# Designing a nanobody against a bacterial DUF1667 protein

A phenylalanine on a helix near the end of the chain is the landmark of this site on a bacterial DUF1667 domain-containing protein. Everything here, from structures to binding outcomes, is predicted by computer rather than measured.

Target: MTTPTNITCTCCPLGCDLKIDQSGNEFIVTGNKCPRGKKYAIEEMTAPKRVITSTVKVIGGLYPVIPVKTSQPIPKEKIFTIMRILASVEIVAPIHIGAVIMKDIAGTGADIVATKKILTFLSILSKNTSST

Starting nanobody: QVQLQESGGGLVQAGGSLRLSCAASGTTSGFLVAGWYRQAPGKEREFVATIYGSGKINYADSVKGRFTISRDNAKNTVYLQMNSLKPEDTAVYYCAVVLEDDPEVGYWGQGTQVTVSS

A model of the two together, with the target as the first chain:
């Protein structure tokens, strides 16, 4: 009996604690309350994918960075490559929610999209100009 | 109420240096972003430099390598060290600030004159 792997199922509200044992070429999954938990566990062991969240540098905004995410799950083995790419990216404010920062990141088919709005520093100062 | 006090302007010969200061009073909040703009006679107000609460800094291309922005968090003050001054740097310099506790409100200083003679 190999050392079991434990993961938390995200397929249902119960959040089942899944136990995964490998016996030969098969995975044996226990702790699931529904069939989706078994499928999830097998996919996690063979071809894991993730939505990635990170930050990107912003020029001329109220904030120097903006939160971003991948538009769809990407292969787990691409995470470090994607993080390295994002560390070198700079974008210019203003930025709206959903703006595409980079298309097809690292050849994954996923885009990098902004998850917050960032206004320019100057636009806030302009709102406060005296007009009496 | 929040007030900005600018100082350090004046008359200087070309090649000289000046250090501008901008102290915020009437608040205990730190800066979300602070910076300097300048306006020469007959021209629009132009960006010079910004510094963020994180310490990230941006400069206009015309001043890179000659001007340095910095801050003193304990004094709630932002500085602009201006070296290798040129007659083209002659302008009124304005401090600009947005505070962390109210990011929808920005403040301008009253301006300080910098004059660079040839």
């Amino acid at each position: 009996m190999t050392t079991p792997t434990n993961i938390t199922c995200t397929c249902c509200p119960l959040g089942c604690d899944l136990k995964i044992d490998q016996s030969g070429n098969e995975f044996i999954v226990t702790g699931n309350k529904c069939p989706r938990g078994k499928k999830y566990a097998i996919e996690e062991m063979t071809a894991p994918k993730r939505v990635i969240t990170s930050t990107v540098k912003v020029i001329g905004g109220l904030y120097p960075v903006i939160p971003v995410k991948t538009s769809q799950p990407i292969p787990k083995e691409k995470i470090f490559t994607i993080m390295r790419i994002l560390a070198s990216v700079e974008i210019v404010a203003p930025i709206h929610i959903g703006a595409v920062i980079m298309k097809d990141i690292a050849g994954t088919g996923a885009d990098i999209v902004a998850t917050k709005k960032i206004l320019t520093f100057l636009s806030i100062l302009s709102k406060n100009t005296s007009s009496t | 109420q929040v007030q900005l006090q600018e100082s350090g302007g004046g008359l200087v010969q070309a090649g000289g240096s000046l250090r501008l200061s901008c102290a915020a009073s009437g608040t205990t909040s730190g800066f979300l972003v602070a910076g300097w703009y300048r306006q020469a006679p007959g021209k629009e107000r132009e960006f010079v430099a910004t510094i963020y609460g994180s310490g990230k800094i941006n400069y206009a291309d015309s001043v890179k390598g000659r001007f340095t922005i910095s801050r003193d968090n304990a004094k709630n003050t932002v500085y602009l060290q201006m070296n290798s001054l040129k007659p083209e740097d002659t302008a009124v310099y304005y401090c600009a600030v947005v505070l962390e506790d109210d990011p929808e409100v920005g403040y301008w200083g009253q301006g300080t004159q910098v004059t660079v003679s040839s």

Numbering runs sequentially along each chain, with no antibody scheme. That phenylalanine is the target's F121, and the binder's V33, Y37, T50, A96 and V98 start out around it. Binder CDR1 and CDR2 meet the target's G61–P64 loop, while CDR3 lies by the target's I124, L125 and N128. Every substitution is in the binder, and each design is built on and compared with the running best.

1. Do Y52L and Y107L damage binding? Y52 in CDR2 lies along the target's G61–P64 loop and hydrogen-bonds to its G61 backbone, while Y107 in CDR3 grazes target L125. Prediction: they do; binding suffers. The model cannot place this design reliably. Leucine may cover the loop less well than a flat ring, though either substitution could be responsible.

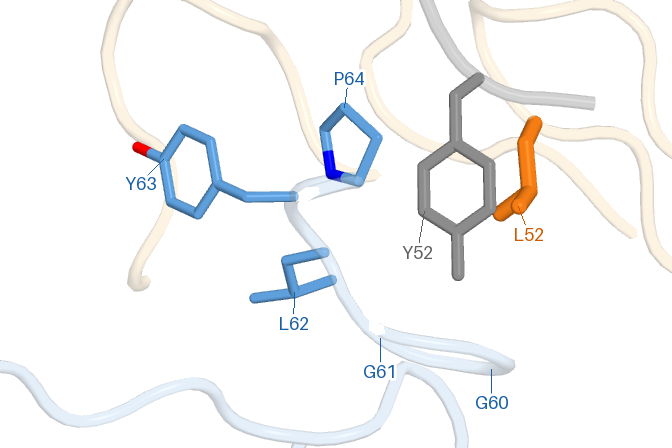
Y52L beside target G60–P64, with the old side chain gray, the new one orange and target residues blue. Dashes in these pictures mark polar contacts in a single prediction; the text goes by what most predictions agree on, which may be fewer bonds.

2. How does affinity change with S54T and G106A? S54 in CDR2 brushes target P64, and G106 in CDR3 only skims target I124, L125 and N128. Prediction: affinity rises sharply, and this becomes the running best. T54 has no lasting contact, but A106 rests on target I124 and makes backbone-to-backbone hydrogen bonds with target L125 and K127. The pose shifts: binder L4 gains a backbone hydrogen bond to target T129 and binder F47 meets target I59, while a few other contacts lapse. Alanine, less flexible than glycine, may steady the backbone pairing, although its effect is not isolated.

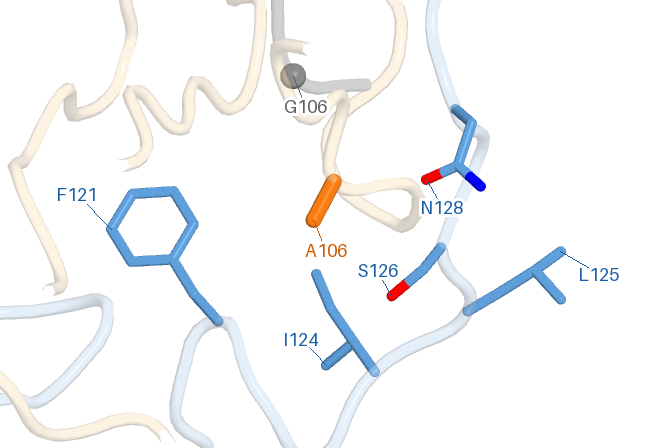
G106A among target F121, I124, L125, S126 and N128.

3. What would you anticipate from A96M and V105A? In CDR3, A96 sits against target F121 and V105 against target K127. Prediction: a steep decline in binding. No convincing complex emerges. Methionine may be too large for the space beside F121, but this design alone cannot separate the two substitutions.

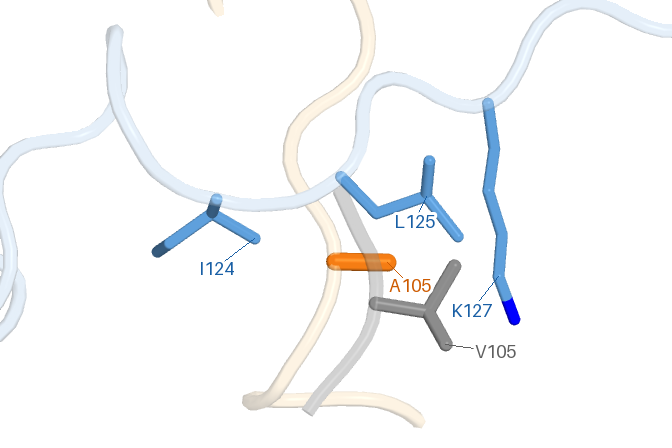
V105A near target I124, L125 and K127.

4. Are N58I and V97G worth keeping? N58 in CDR2 hydrogen-bonds to the backbone of target V58 and leans on target I59. V97 in CDR3 hardly reaches target F121. Prediction: no, binding declines. I58 contacts target K57, I59 and P64, but its side chain cannot hydrogen-bond, and binder L4 loses its bond to target T129. The extra nonpolar contact may not repay those losses, or glycine may loosen the base of CDR3.

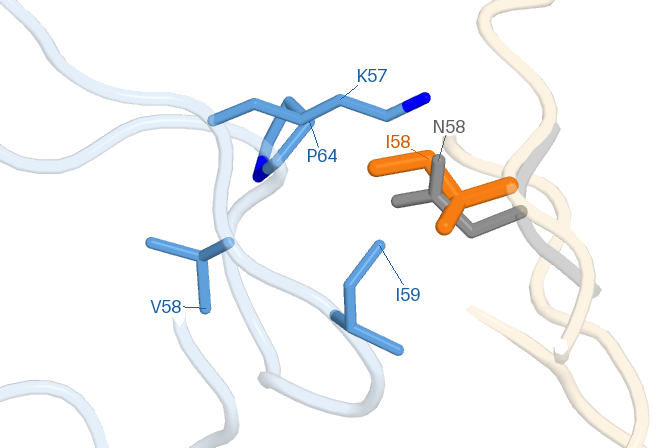
N58I beside target K57, V58, I59 and P64.

5. Would I57T with D102E count as affinity maturation? Neither I57 in CDR2 nor D102 in CDR3 has a consistent contact with the target. Prediction: yes, affinity improves, and both carry forward into the running best. E102 forms a salt bridge with target K127, and T57 lightly touches target K57. The charge pair is a plausible contributor, though replacing a hydrophobic isoleucine with polar threonine could also help.

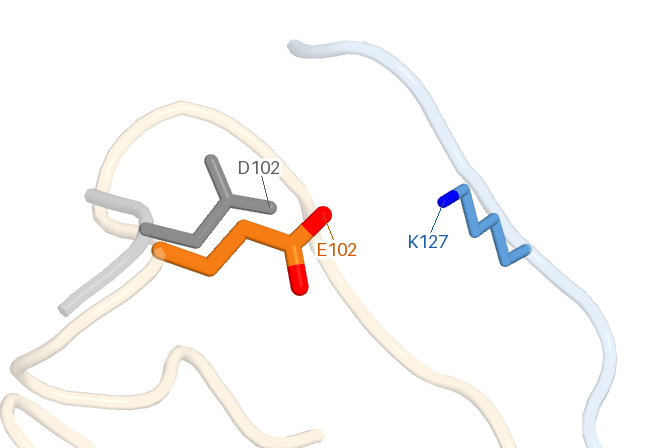
D102E with target K127.

6. Do K56I and V98F strengthen or weaken binding? K56 in CDR2 rests on target P64, and V98 in CDR3 on target F121. Prediction: they weaken it. I56 keeps the proline contact, and F98 reaches target L62 and I124 as well as F121. However, binder V33 loses target L62, binder Y52 stops lying against target G61, and the bond from binder L4 to target T129 disappears. The larger ring may win its contacts by displacing its neighbors.

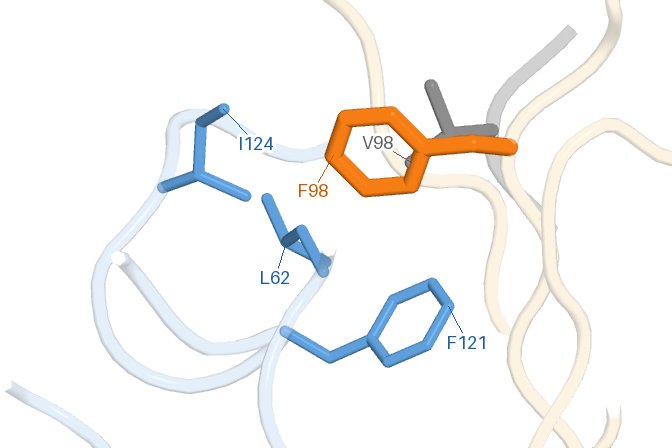
V98F among target L62, F121 and I124.

7. Does Y52L with Y107M hurt binding? Y52 still covers the target's G61–P64 loop, and Y107 now lies against target K127 and T129. Prediction: it does, severely. The model finds no dependable binding position. As in design 1, two aromatic rings give way to aliphatic side chains, which suggests that at least one of the rings matters.

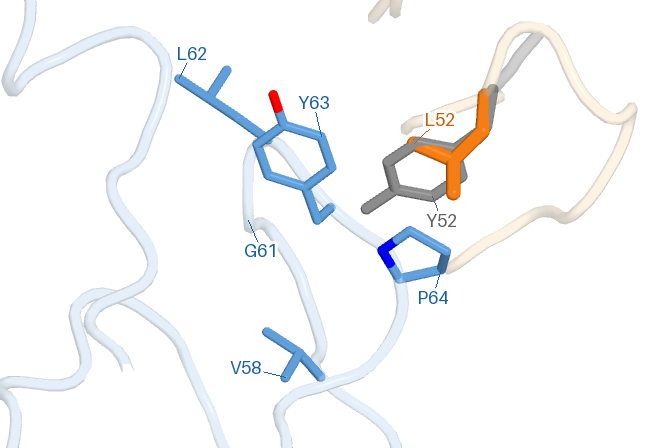
Y52L laid onto the earlier design's pose, beside target V58 and G61–P64.

8. What happens to affinity with E102D and V105A? Both old CDR3 residues engage target K127, E102 through a salt bridge and V105 through nonpolar contact. Prediction: affinity holds steady, and the running best is unchanged. D102 keeps the bridge and A105 keeps the contact. Elsewhere, binder W108 gains a backbone hydrogen bond to target N128, while binder K64 loses a salt bridge with target E90. Either acid can evidently reach K127, so glutamate's length may not explain design 5. The tolerance of A105 also points toward A96M as the trouble in design 3.

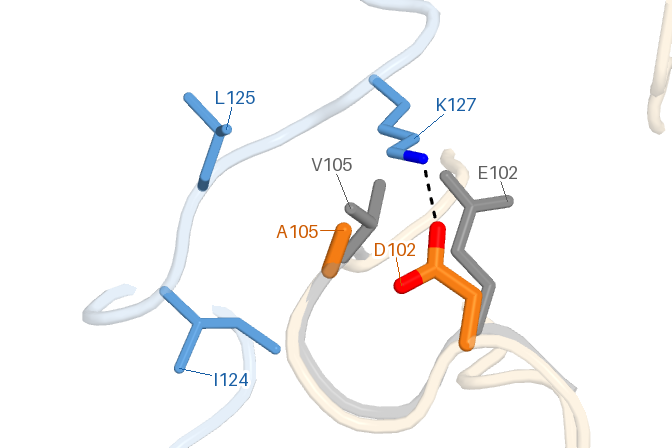
V105A and E102D near target I124, L125 and K127.

9. What would you expect from T57W and A106W? T57 just reaches target K57, while A106 sits on target I124 and pairs its backbone with target L125 and K127. Prediction: a large drop in binding. The design cannot be placed with any certainty. Tryptophan probably does not fit where two backbones run so close, though W57 may share the blame.

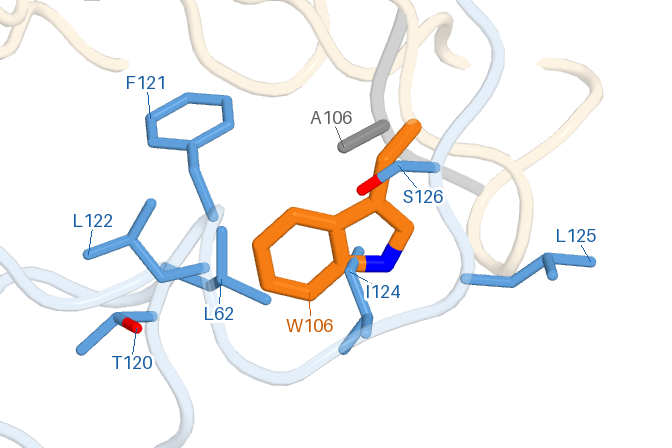
A106W laid onto the earlier design's pose, near target L62, T120–L122 and I124–S126.

10. Would T28D and A106G be worth adopting? T28 in CDR1 makes no regular contact with the target, and A106 holds the backbone pairing with target L125 and K127. Prediction: no, binding falls heavily. No reliable complex forms in the model. Glycine removes the methyl group beside target I124 and frees the backbone, a likely cause, although the new charge at 28 cannot be excluded.

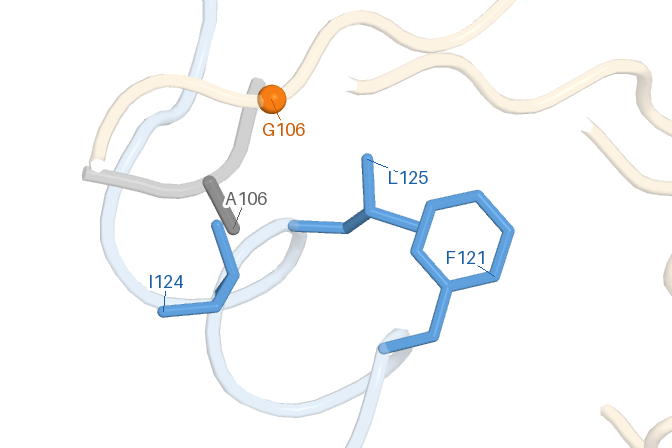
A106G near target F121, I124 and L125.

11. Do V105K and A106G mature affinity? V105 leans on target K127, next to A106 and its contacts with target I124, L125 and K127. Prediction: no, they erode it badly. The pose shifts, K105 only grazes target I124, and G106 loses the backbone pairing. Binder F47 also leaves target I59 and G60. Lysine may be repelled by target K127, and a second large loss involving G106 strengthens the case for alanine.

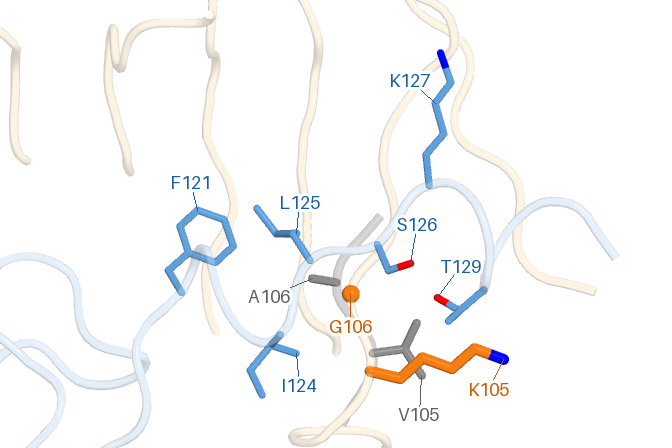
A106G and V105K near target F121, I124–K127 and T129.

12. Is binding stronger or weaker with Y52F and V97I? Y52 covers the target's G61–P64 loop and hydrogen-bonds to its G61 backbone, while V97 is at the fringe of target F121. Prediction: neither; binding stays about the same, and the running best stands. F52 gives up G61 but still lies on target L62, Y63 and P64, and I97 remains peripheral. The ring at 52 appears to matter more than its hydroxyl.

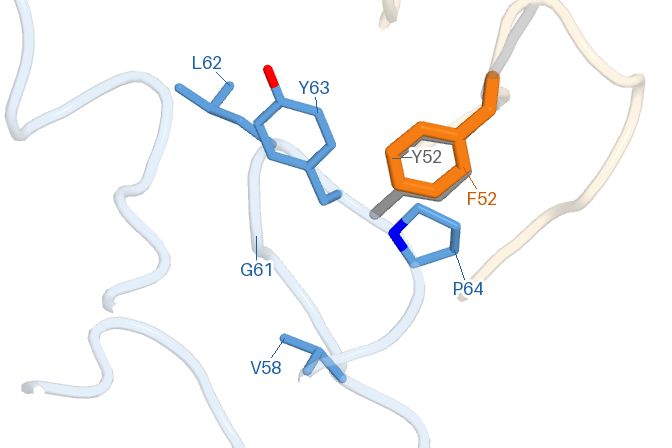
Y52F beside target V58 and G61–P64.

13. Do Y52D and N58D impair binding? Y52 lies on the target's G61–P64 loop, and N58 touches target I59 while hydrogen-bonding to the backbone of target V58 and G60. Prediction: they do, greatly. The model settles on no trustworthy arrangement. Aspartate cannot replace a ring's surface or donate hydrogen bonds as asparagine does, and two negative charges probably suit this uncharged stretch poorly.

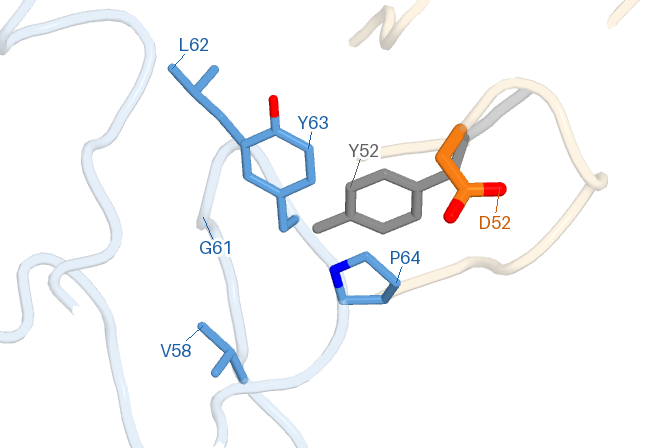
Y52D laid onto the earlier design's pose, beside target V58 and G61–P64.

14. How does affinity respond to L32F and T50I? L32 in CDR1 only brushes target Y63, and T50 in CDR2 skims target G60, G61 and F121. Prediction: affinity rises, making this the running best. F32 now sits firmly against target Y63 and I50 against target F121, although binder V33, Y52 and K56 each give up a contact with the target loop. Larger hydrophobic side chains seem to fill gaps beside two aromatic rings, but their separate contributions are unknown.

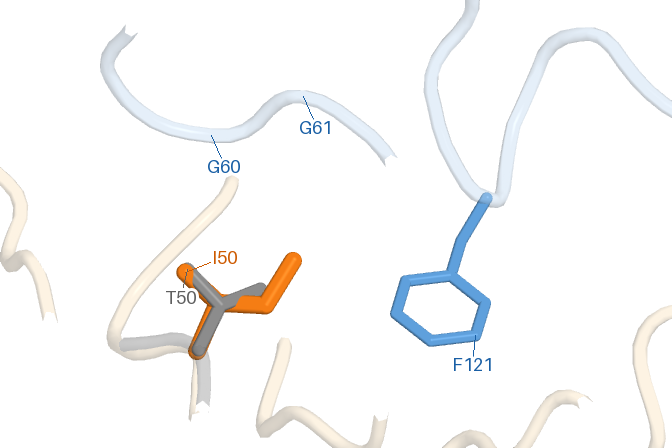
T50I beside target G60, G61 and F121.

15. What outcome would you anticipate from A34W and V105Q? A34 in CDR1 is in marginal contact with target F121, and V105 rests on target K127. Prediction: essentially no change in binding, so neither is kept. Despite its size, W34 also stays marginal, perhaps because it points away from the target. Q105 keeps the K127 contact and adds a hydrogen bond to it, and the contacts do not explain why that brings no gain.

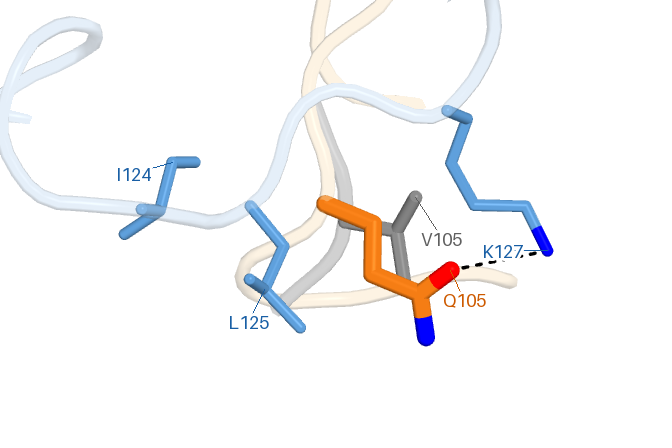
V105Q near target I124, L125 and K127.

The overall best is design 14, predicted to bind far better than the start, with a confidently modelled interface. It carries L32F, T50I, S54T, I57T, D102E and G106A.

Final nanobody: QVQLQESGGGLVQAGGSLRLSCAASGTTSGFFVAGWYRQAPGKEREFVAIIYGTGKTNYADSVKGRFTISRDNAKNTVYLQMNSLKPEDTAVYYCAVVLEDEPEVAYWGQGTQVTVSS

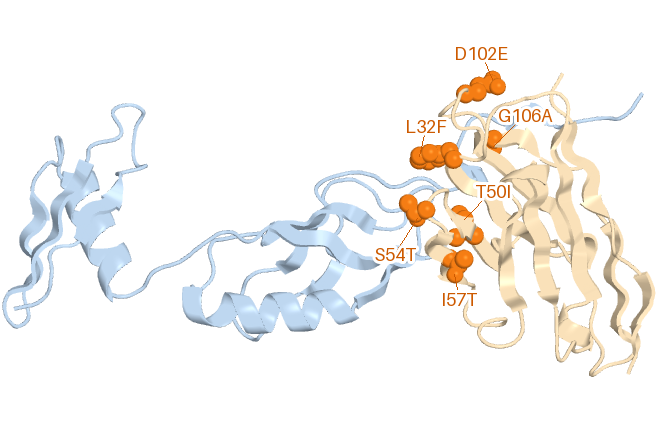
The final complex, with the target pale blue, the binder pale orange and side chains that differ from the start as orange spheres.

The predictions favor a snug hydrophobic cradle for target F121, built from binder V33, Y37, I50, A96, V98 and W108. Along the target's V58–P64 stretch, they favor aromatic rings at binder 32 and 52, with tyrosine or phenylalanine serving at 52. Binder F47 covers target I59 and G60, and binder N58 supplies hydrogen bonds to the target backbone.

Along the target's I124–T129 stretch, the predictions favor backbone pairing through binder A106 and W108, with alanine preferred over glycine or tryptophan at 106. Target K127 is well served by either acid at binder 102, tyrosine at 107 and an uncharged residue at 105.

They argue against extra bulk at binder 96 or 98, leucine or aspartate at 52, losing the amide at 58, and lysine at 105. Since the substitutions come in pairs, each of these preferences remains an inference.